# Recognition of a helical dehydratase surface by a nanobody

A helical surface that mixes aromatic rings with charged and polar groups poses a double problem: a partner must cover the rings while compensating the polar groups for the water they lose. Here the surface belonged to a 2-hydroxyacyl-CoA dehydratase from Planctomycetaceae, possibly a single domain of it. All structures and binding effects described here were computed, not measured.

Target sequence: MAYRKVEDILGLVESFHKRMRQALERVEVESRSESVEWLSKQLRAHELHWQAALNGYGKRVAEGVLDTWLQYIPDEDVREQLDSIRVQRDMTLDELNDMNIRFRQALIQLYESLANGSSAPRVKELFEQLLEYEKSVIADQSQKSRESDLVDSESLPRSQSS

Starting nanobody: QVQLQESGGGLVQPGGSLRLSCAASGFTFDVYEMYWVRQAPGEGREWVSVIFPEDGSTYYADSVKGRFTIARDNVKNTLYLLMDSLKSDDTAVYYCAASYYDLRRFKLNVHWGQGTQVTVSS

The two are predicted to dock like this:
């Protein structure tokens, strides 16, 4: 039975976000599409905001929260889902959105398990807040990037006027 | 109370120009990412442009790049979309949207305007 501090779990989560941010930087630099550049920039901004929030949380949180020990749920499913993070040459808008959705769904699964597995109210509240944040990011992207459901429209120029 | 109010839409001929405005109130405008999103009849929403608060960087959908310019005025709390060389394909309701990350609460705050109609017809 494995136990880990909340601080160590957040450090692991931070490493996942850093890996995603680095992947998004590569997609942004290599993209030939403004829509893909925008989506990668937007997603990277979400990662930077999350990282800043976590760093600030660690500096201001009550001392007992970070030192709380949890029975750690095996991260094999989360690791497998995070291994789906692939940077490809010429990623399409749909491929980038799929990568983002899988990443955030893996985080949602992790946070839900950690929240449900904690009896400490402030630890449970932390992981519930992180869970709801990831859901809000997915919802926001759906409201702004419905074009991603129309990959054919982006990949097939509207008119051949020239 | 939070408000985003678009204006400046109307009927214009192909090749014409329009300037859309989005007046913001009830929030700290200068820290928000500001967006234009459009929706043509019978279609889903399509992202048009964004301007970021920190570095002022801008991005455009491929369909409008080179023709549209996004700008913000943090003194007047107003977002603009300058639309040149308009085509019939640009006919849509144009929405203003604002996004802000509440770092203390791990929360994304999003606000939407009511939209303004742009019609490009020959």
């Amino acid at each position: 039975m494995a136990y880990r501090k909340v601080e160590d779990i957040l450090g692991l989560v931070e490493s996942f976000h850093k890996r995603m941010r680095q992947a998004l930087e590569r997609v942004e630099v290599e993209s030939r599409s403004e829509s893909v550049e925008w989506l990668s920039k937007q997603l990277r901004a979400h990662e930077l905001h999350w990282q800043a929030a976590l760093n600030g949380y660690g500096k201001r949180v009550a001392e007992g929260v970070l030192d709380t020990w949890l029975q750690y749920i095996p991260d094999e499913d989360v690791r497998e889902q995070l291994d789906s993070i692939r940077v490809q040459r010429d990623m399409t808008l749909d491929e980038l959105n799929d990568m983002n959705i899988r990443f955030r769904q893996a985080l949602i699964q992790l946070y839900e398990s950690l929240a449900n597995g904690s009896s400490a109210p402030r630890v449970k509240e932390l992981f519930e807040q992180l869970l709801e944040y990831e859901k809000s990011v997915i919802a926001d992207q759906s409201q702004k990037s419905r074009e991603s459901d129309l990959v054919d429209s982006e990949s097939l120029p509207r008119s051949q006027s020239s | 109370q939070v408000q985003l109010q678009e204006s400046g839409g109307g009927l214009v001929q192909p090749g014409g120009s329009l300037r859309l405005s989005c007046a913001a109130s009830g929030f700290t405008f200068d820290v928000y990412e500001m967006y234009w999103v459009r929706q043509a009849p019978g279609e889903g929403r399509e992202w048009v442009s964004v301007i970021f608060p920190e570095d002022g960087s801008t991005y455009y959908a491929d369909s409008v790049k080179g023709r549209f310019t996004i700008a913000r005025d943090n003194v007047k709390n107003t977002l603009y979309l300058l639309m040149d060389s308009l085509k019939s394909d640009d006919t849509a309701v144009y929405y203003c949207a604002a996004s802000y990350y509440d770092l203390r609460r791990f929360k994304l705050n999003v606000h939407w305007g009511q939209g303004t109609q742009v019609t490009v017809s020959s």

Numbering runs sequentially along each chain, without an antibody scheme. Every mutation was made in the binder, and each variant was compared with the reference, the best design up to that point.

## The aromatic contacts of the loops

The first variant carried glutamate in place of Tyr35, threonine in place of Tyr101 and tyrosine in place of Phe106. On the target, Tyr35 had touched Trp38, Gln42 and Lys144; Tyr101 had met His46, His49 and Tyr133; and Phe106 had covered a hydrophobic patch around Leu54 and Leu130. Together, the mutations seemed to leave predicted affinity far lower. No reliable pose emerged, and the loss could not be assigned to any one of them.

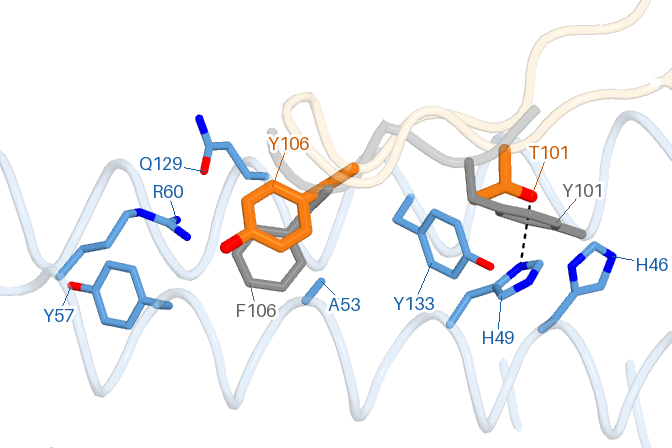
Tyrosine in place of Phe106 and threonine in place of Tyr101, with old side chains gray, new ones orange and target residues, including His49 and Tyr133, blue. Dashes in these pictures mark polar contacts in a single prediction; the text goes by what most predictions agree on, which may be fewer bonds.

Histidine in place of Tyr59 altered a ring that lay against target Glu37, Trp38 and Lys41. This sequence was predicted to bind much more loosely. It could not be placed with confidence, but a smaller, more polar ring may have covered that surface poorly.

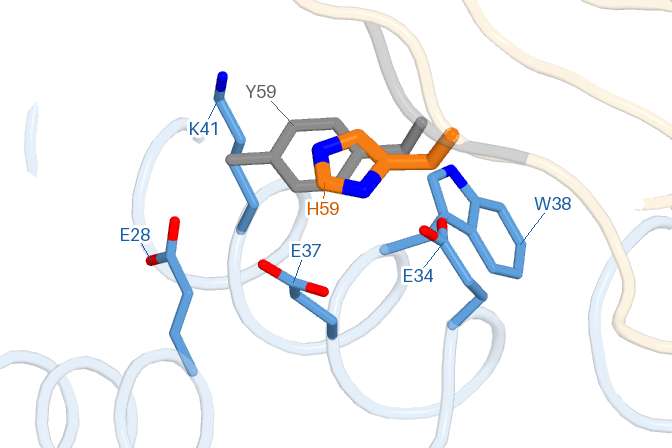
Histidine in place of Tyr59, beside target Glu37, Trp38 and Lys41.

## CDR3 across the helices

Isoleucine in place of Leu103 moved the branch point of a side chain resting on target His49 and Ala53. Swapped into the reference, it made little difference to computed binding and was not kept. Isoleucine packed against target Ala52 and formed a main-chain hydrogen bond with Ala53, apparently an even exchange.

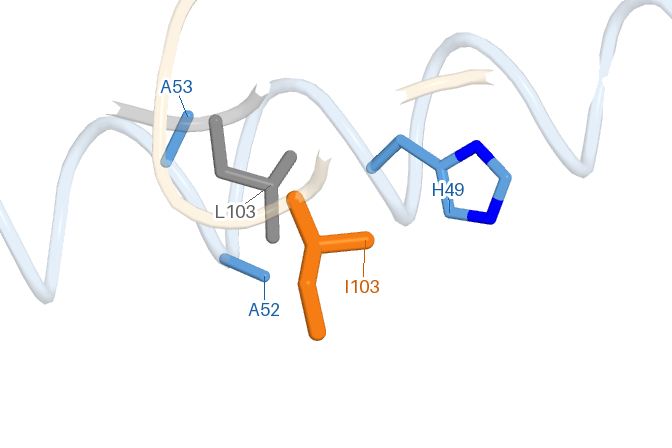
Isoleucine in place of Leu103, with target His49, Ala52 and Ala53.

The next variant combined glutamine in place of Glu33, glutamate in place of Arg104 and isoleucine in place of Leu108. On the target, Glu33 had grazed Gln42 and Ala45, the Arg104 backbone had bonded to Arg60, and Leu108 had touched Ser136, Val137 and Asp140. The combination appeared to leave predicted affinity higher, and it became the reference.

In a shifted pose, Gln33 hydrogen-bonded to target Gln42, Ile108 met target Tyr133, and Glu104 kept the backbone bond. Reversing a positive charge near target Arg60 may have helped, although no mutation could be credited separately.

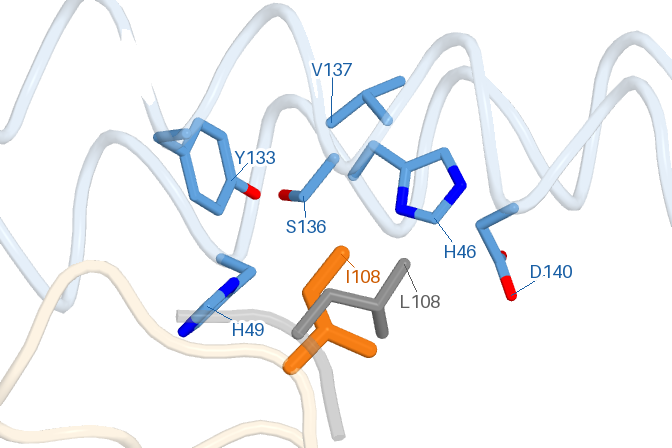
Isoleucine in place of Leu108, near target Tyr133, Ser136, Val137 and Asp140.

Tyrosine in place of Phe106, now alone, added a hydroxyl to a ring lodged among target Trp50, Ala53, Leu54, Leu130 and Tyr133. The resulting sequence bound far more loosely in the model. Tyrosine hydrogen-bonded to the backbone of target Ala53 but left Trp50, Leu54 and Tyr133 for Tyr57 and Gln129. Accommodating the hydroxyl probably drew the ring from its hydrophobic seat.

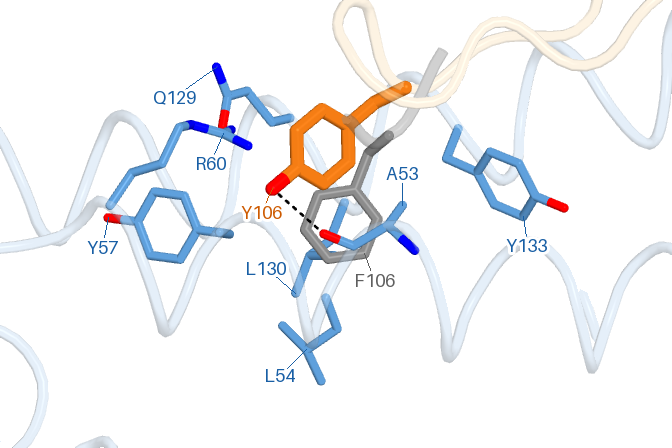
Tyrosine in place of Phe106, among target Ala53, Tyr57, Gln129 and Leu130.

Tyrosine in place of Val110 enlarged a residue that had only brushed target Asp140. Introduced into the reference, it boosted predicted binding and was carried forward. The ring lay against Asp140, with hydrogen bonds to both that residue and target Lys144, and the pose adjusted. Its length and hydroxyl presumably engaged charged groups that valine could not.

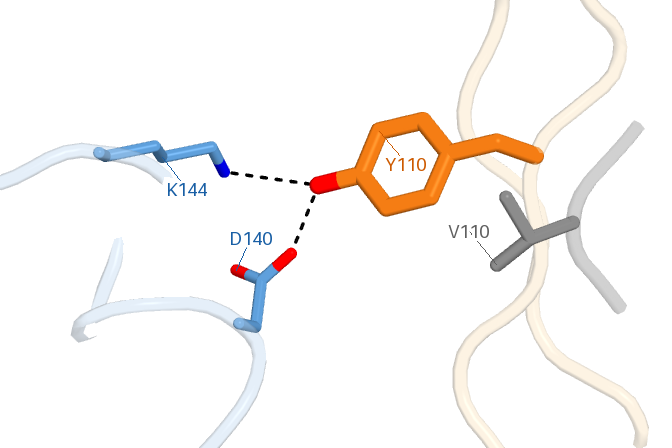
Tyrosine in place of Val110, with target Asp140 and Lys144.

Arginine in place of Tyr101 replaced a ring that hydrogen-bonded to target His46 and also touched His49 and Tyr133. This seemed to leave computed affinity higher, and the variant became the reference. Arginine preserved the bond and lay along target Ala45 and His49, while the backbones of binder Asp102 and Arg105 gained bonds to His49. The flexible side chain may have let the loop settle better, even though Arg105 approached the like charge of target Arg60.

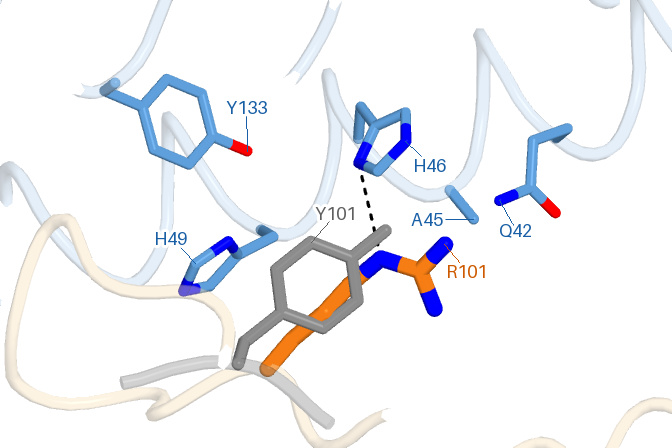
Arginine in place of Tyr101, beside target Ala45, His46 and His49.

## CDR2 around target Trp38

Phenylalanine in place of Tyr59 removed the hydroxyl from a residue that contacted target Glu34, Glu37, Trp38 and Lys41. The sequence was predicted to bind about as tightly as before, and tyrosine was retained. All the packing survived, but a hydrogen bond to Glu37 disappeared, suggesting that the six-membered ring mattered more than its hydroxyl.

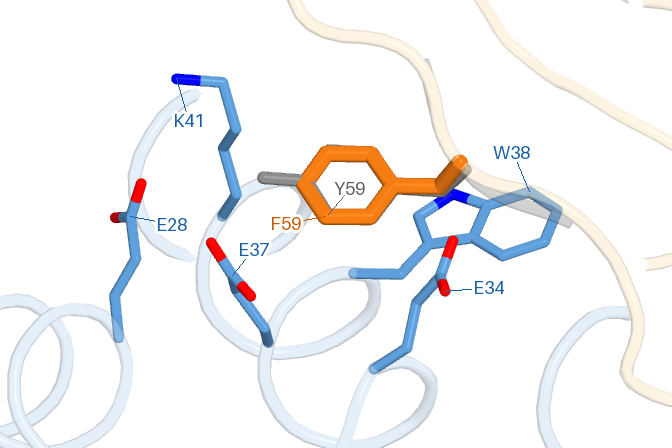
Phenylalanine in place of Tyr59, with target Glu34, Glu37, Trp38 and Lys41.

Leucine in place of Val50 lengthened a side chain that abutted target Trp38. Placed in the reference, it severely impaired modelled binding. Leucine still touched Trp38, but the pose moved, breaking hydrogen bonds from binder Tyr35 to target Gln42 and from the binder's Tyr60 backbone to target Glu34. The extra bulk probably forced the surfaces out of register.

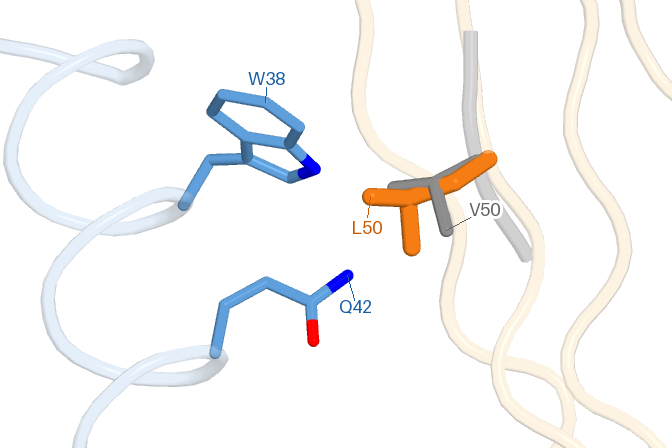
Leucine in place of Val50, near target Trp38 and Gln42.

Serine in place of Phe52 removed a ring spanning target Trp38, Lys41 and Gln42. Predicted affinity appeared far lower. Serine found no lasting contact, and the displaced binder lost hydrogen bonds to target Gln42 and Glu37. The ring had likely both buried surface and steadied its neighbours.

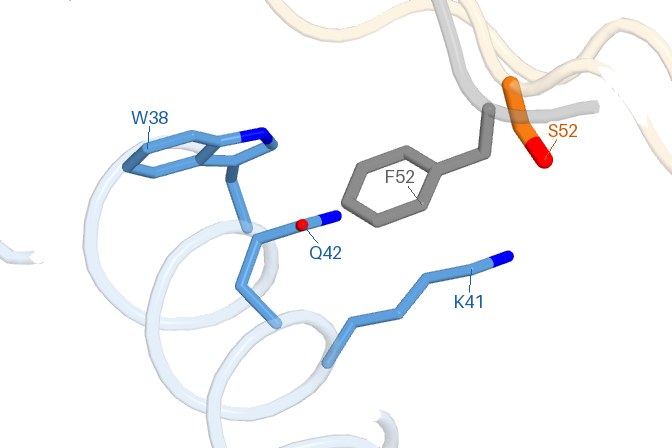
Serine in place of Phe52, with target Trp38, Lys41 and Gln42.

## CDR3 near target His49 and Arg60

Tryptophan in place of Glu104 changed a residue whose backbone bonded to target Arg60. The variant was expected to bind more loosely. That bond persisted and the indole reached target Gly56, but binder Leu103 lost its contact with target Ala52. The new packing may not have repaid this loss and the removal of a negative charge near Arg60.

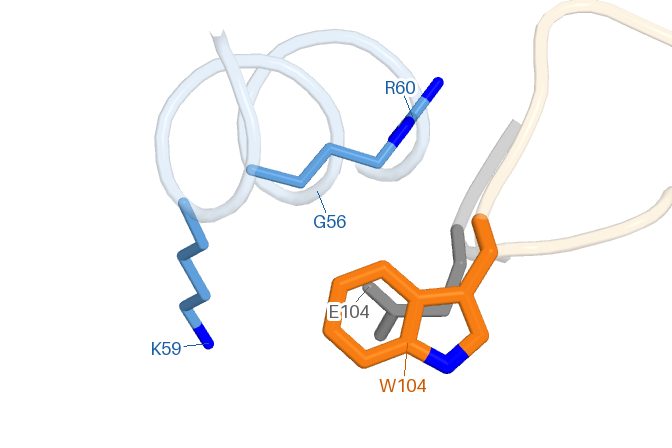
Tryptophan in place of Glu104, beside target Gly56, Lys59 and Arg60.

Another variant had isoleucine in place of Arg101, threonine in place of Asp102 and glutamine in place of Glu104. Arg101 had touched target Ala45, His46 and His49, while the other two had made backbone bonds to His49 and Arg60, respectively. Built into the reference, the set greatly impaired predicted binding. Ile101 packed against target His49 and Tyr133 without bonding to His46, Thr102 had no stable partner, and Gln104 kept its backbone bond. Lost hydrogen bonds were a plausible cause, but the individual effects were unresolved.

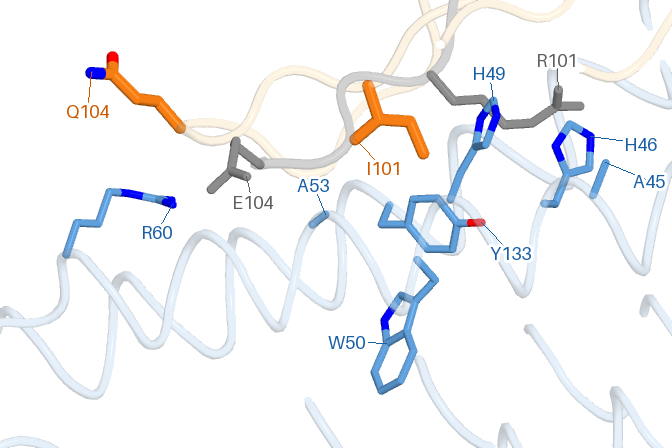
Isoleucine in place of Arg101 and glutamine in place of Glu104, with target His46, His49 and Arg60.

Leucine in place of Ser99, isoleucine in place of Leu103 and proline in place of Ile108 came together. Ser99 had lacked a consistent contact, Leu103 had touched target Ala52, and Ile108 had touched target Tyr133. The mutations seemed to leave computed affinity much lower. Both contacts survived, Pro108 also met target His46, and Leu99 grazed target Gln42, so the contacts did not explain the decline. Proline might have strained the loop, but it was not tested alone.

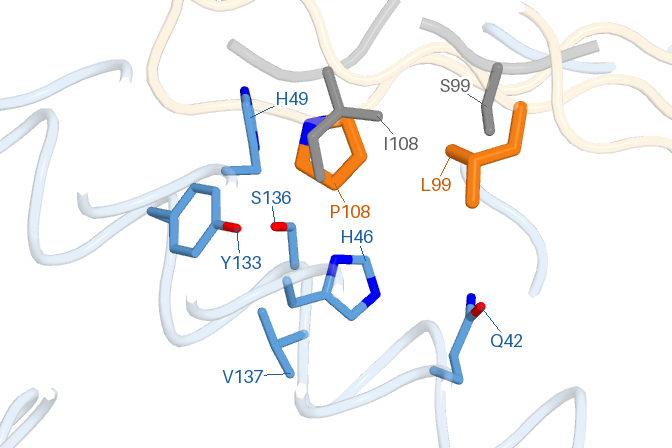
Proline in place of Ile108 and leucine in place of Ser99, near target Gln42, His46 and Tyr133.

Aspartate in place of Glu104 shortened the residue whose backbone met target Arg60. This sequence bound more loosely in the prediction. Charge and backbone bond were conserved, yet binder Leu103 again parted from target Ala52. As with tryptophan, the side chain may have acted through the shape of the loop.

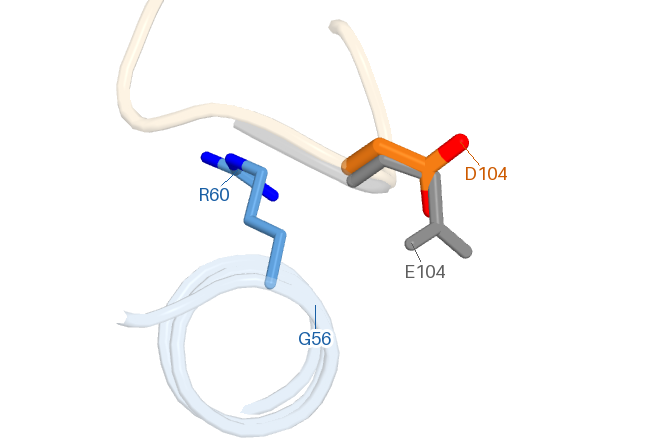
Aspartate in place of Glu104, with target Gly56 and Arg60.

## The polar contacts at target Gln42 and His46

Glutamate in place of Gln33, tyrosine in place of Arg101 and leucine in place of Ile108 restored three starting residues. Gln33 and Arg101 had hydrogen-bonded to target Gln42 and His46, respectively, and Ile108 had rested on target Tyr133. Returned to the reference, the original residues impaired modelled binding. Glu33 only skimmed Gln42, Tyr101 kept the His46 bond, and Leu108 moved to target His46 and Asp140. The backbone bonds to target His49 also vanished, which may have contributed to the joint effect.

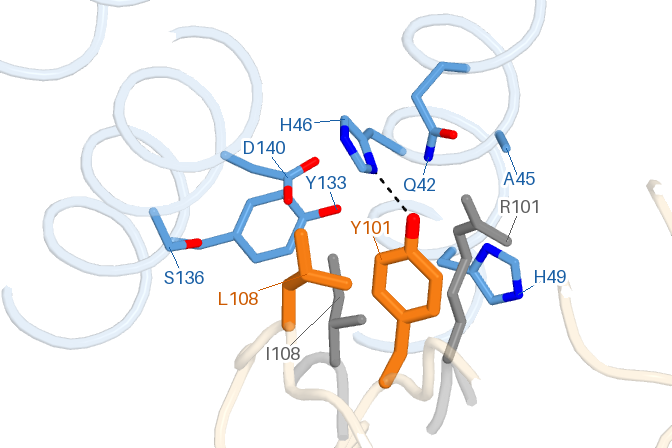
Tyrosine in place of Arg101 and leucine in place of Ile108, among target His46, His49, Tyr133 and Asp140.

Phenylalanine in place of Tyr35 removed the hydroxyl from a side chain hydrogen-bonded to target Gln42. It appeared to leave predicted affinity far lower. The remaining ring held no persistent contact, and a new bond from binder Arg101 to Gln42 evidently did not compensate. Here, unlike at binder position 59, the hydroxyl seemed to be the important part.

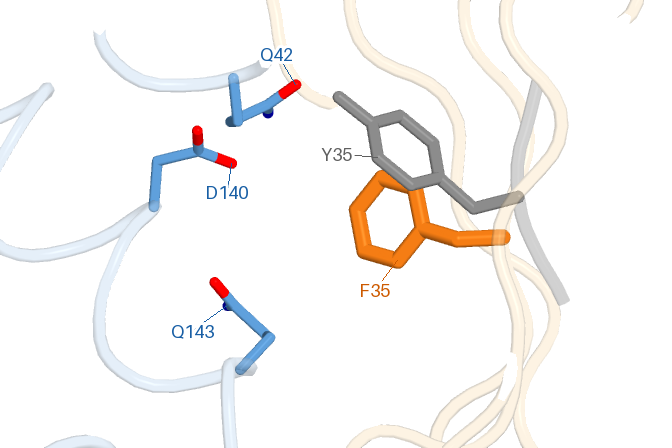
Phenylalanine in place of Tyr35, with target Gln42, Asp140 and Gln143.

## The interface as a whole

The best design carried Gln33, Arg101, Glu104, Ile108 and Tyr110. It had a confidently modelled interface and was predicted to bind far better than the starting nanobody.

Final sequence: QVQLQESGGGLVQPGGSLRLSCAASGFTFDVYQMYWVRQAPGEGREWVSVIFPEDGSTYYADSVKGRFTIARDNVKNTLYLLMDSLKSDDTAVYYCAASYRDLERFKINYHWGQGTQVTVSS

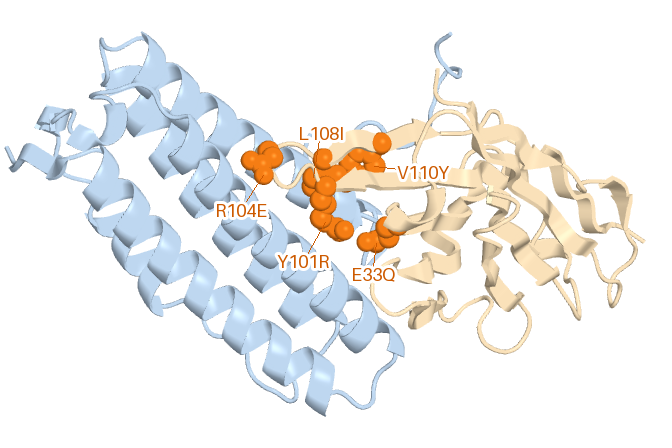
The final complex, with the target pale blue, the binder pale orange and side chains that differ from the start as orange spheres.

The predictions favored a binder with two closely fitted hydrophobic regions. Around target Trp38, they preferred a compact Val50, an aromatic Phe52 and either tyrosine or phenylalanine at position 59. At target Leu54 and Leu130, they preferred the unsubstituted ring of Phe106.

They also favored polar side chains able to reach a partner: Tyr35 for target Gln42, Arg101 for target His46, and Tyr110 for target Asp140. Near target Arg60, glutamate at position 104 fared better than aspartate or tryptophan, while Gln33 and Ile108 were supported only in combination. The changes to avoid, on these predictions, were extra bulk at binder position 50, loss of the ring at 52, histidine at 59, an added hydroxyl at 106 and a missing one at 35.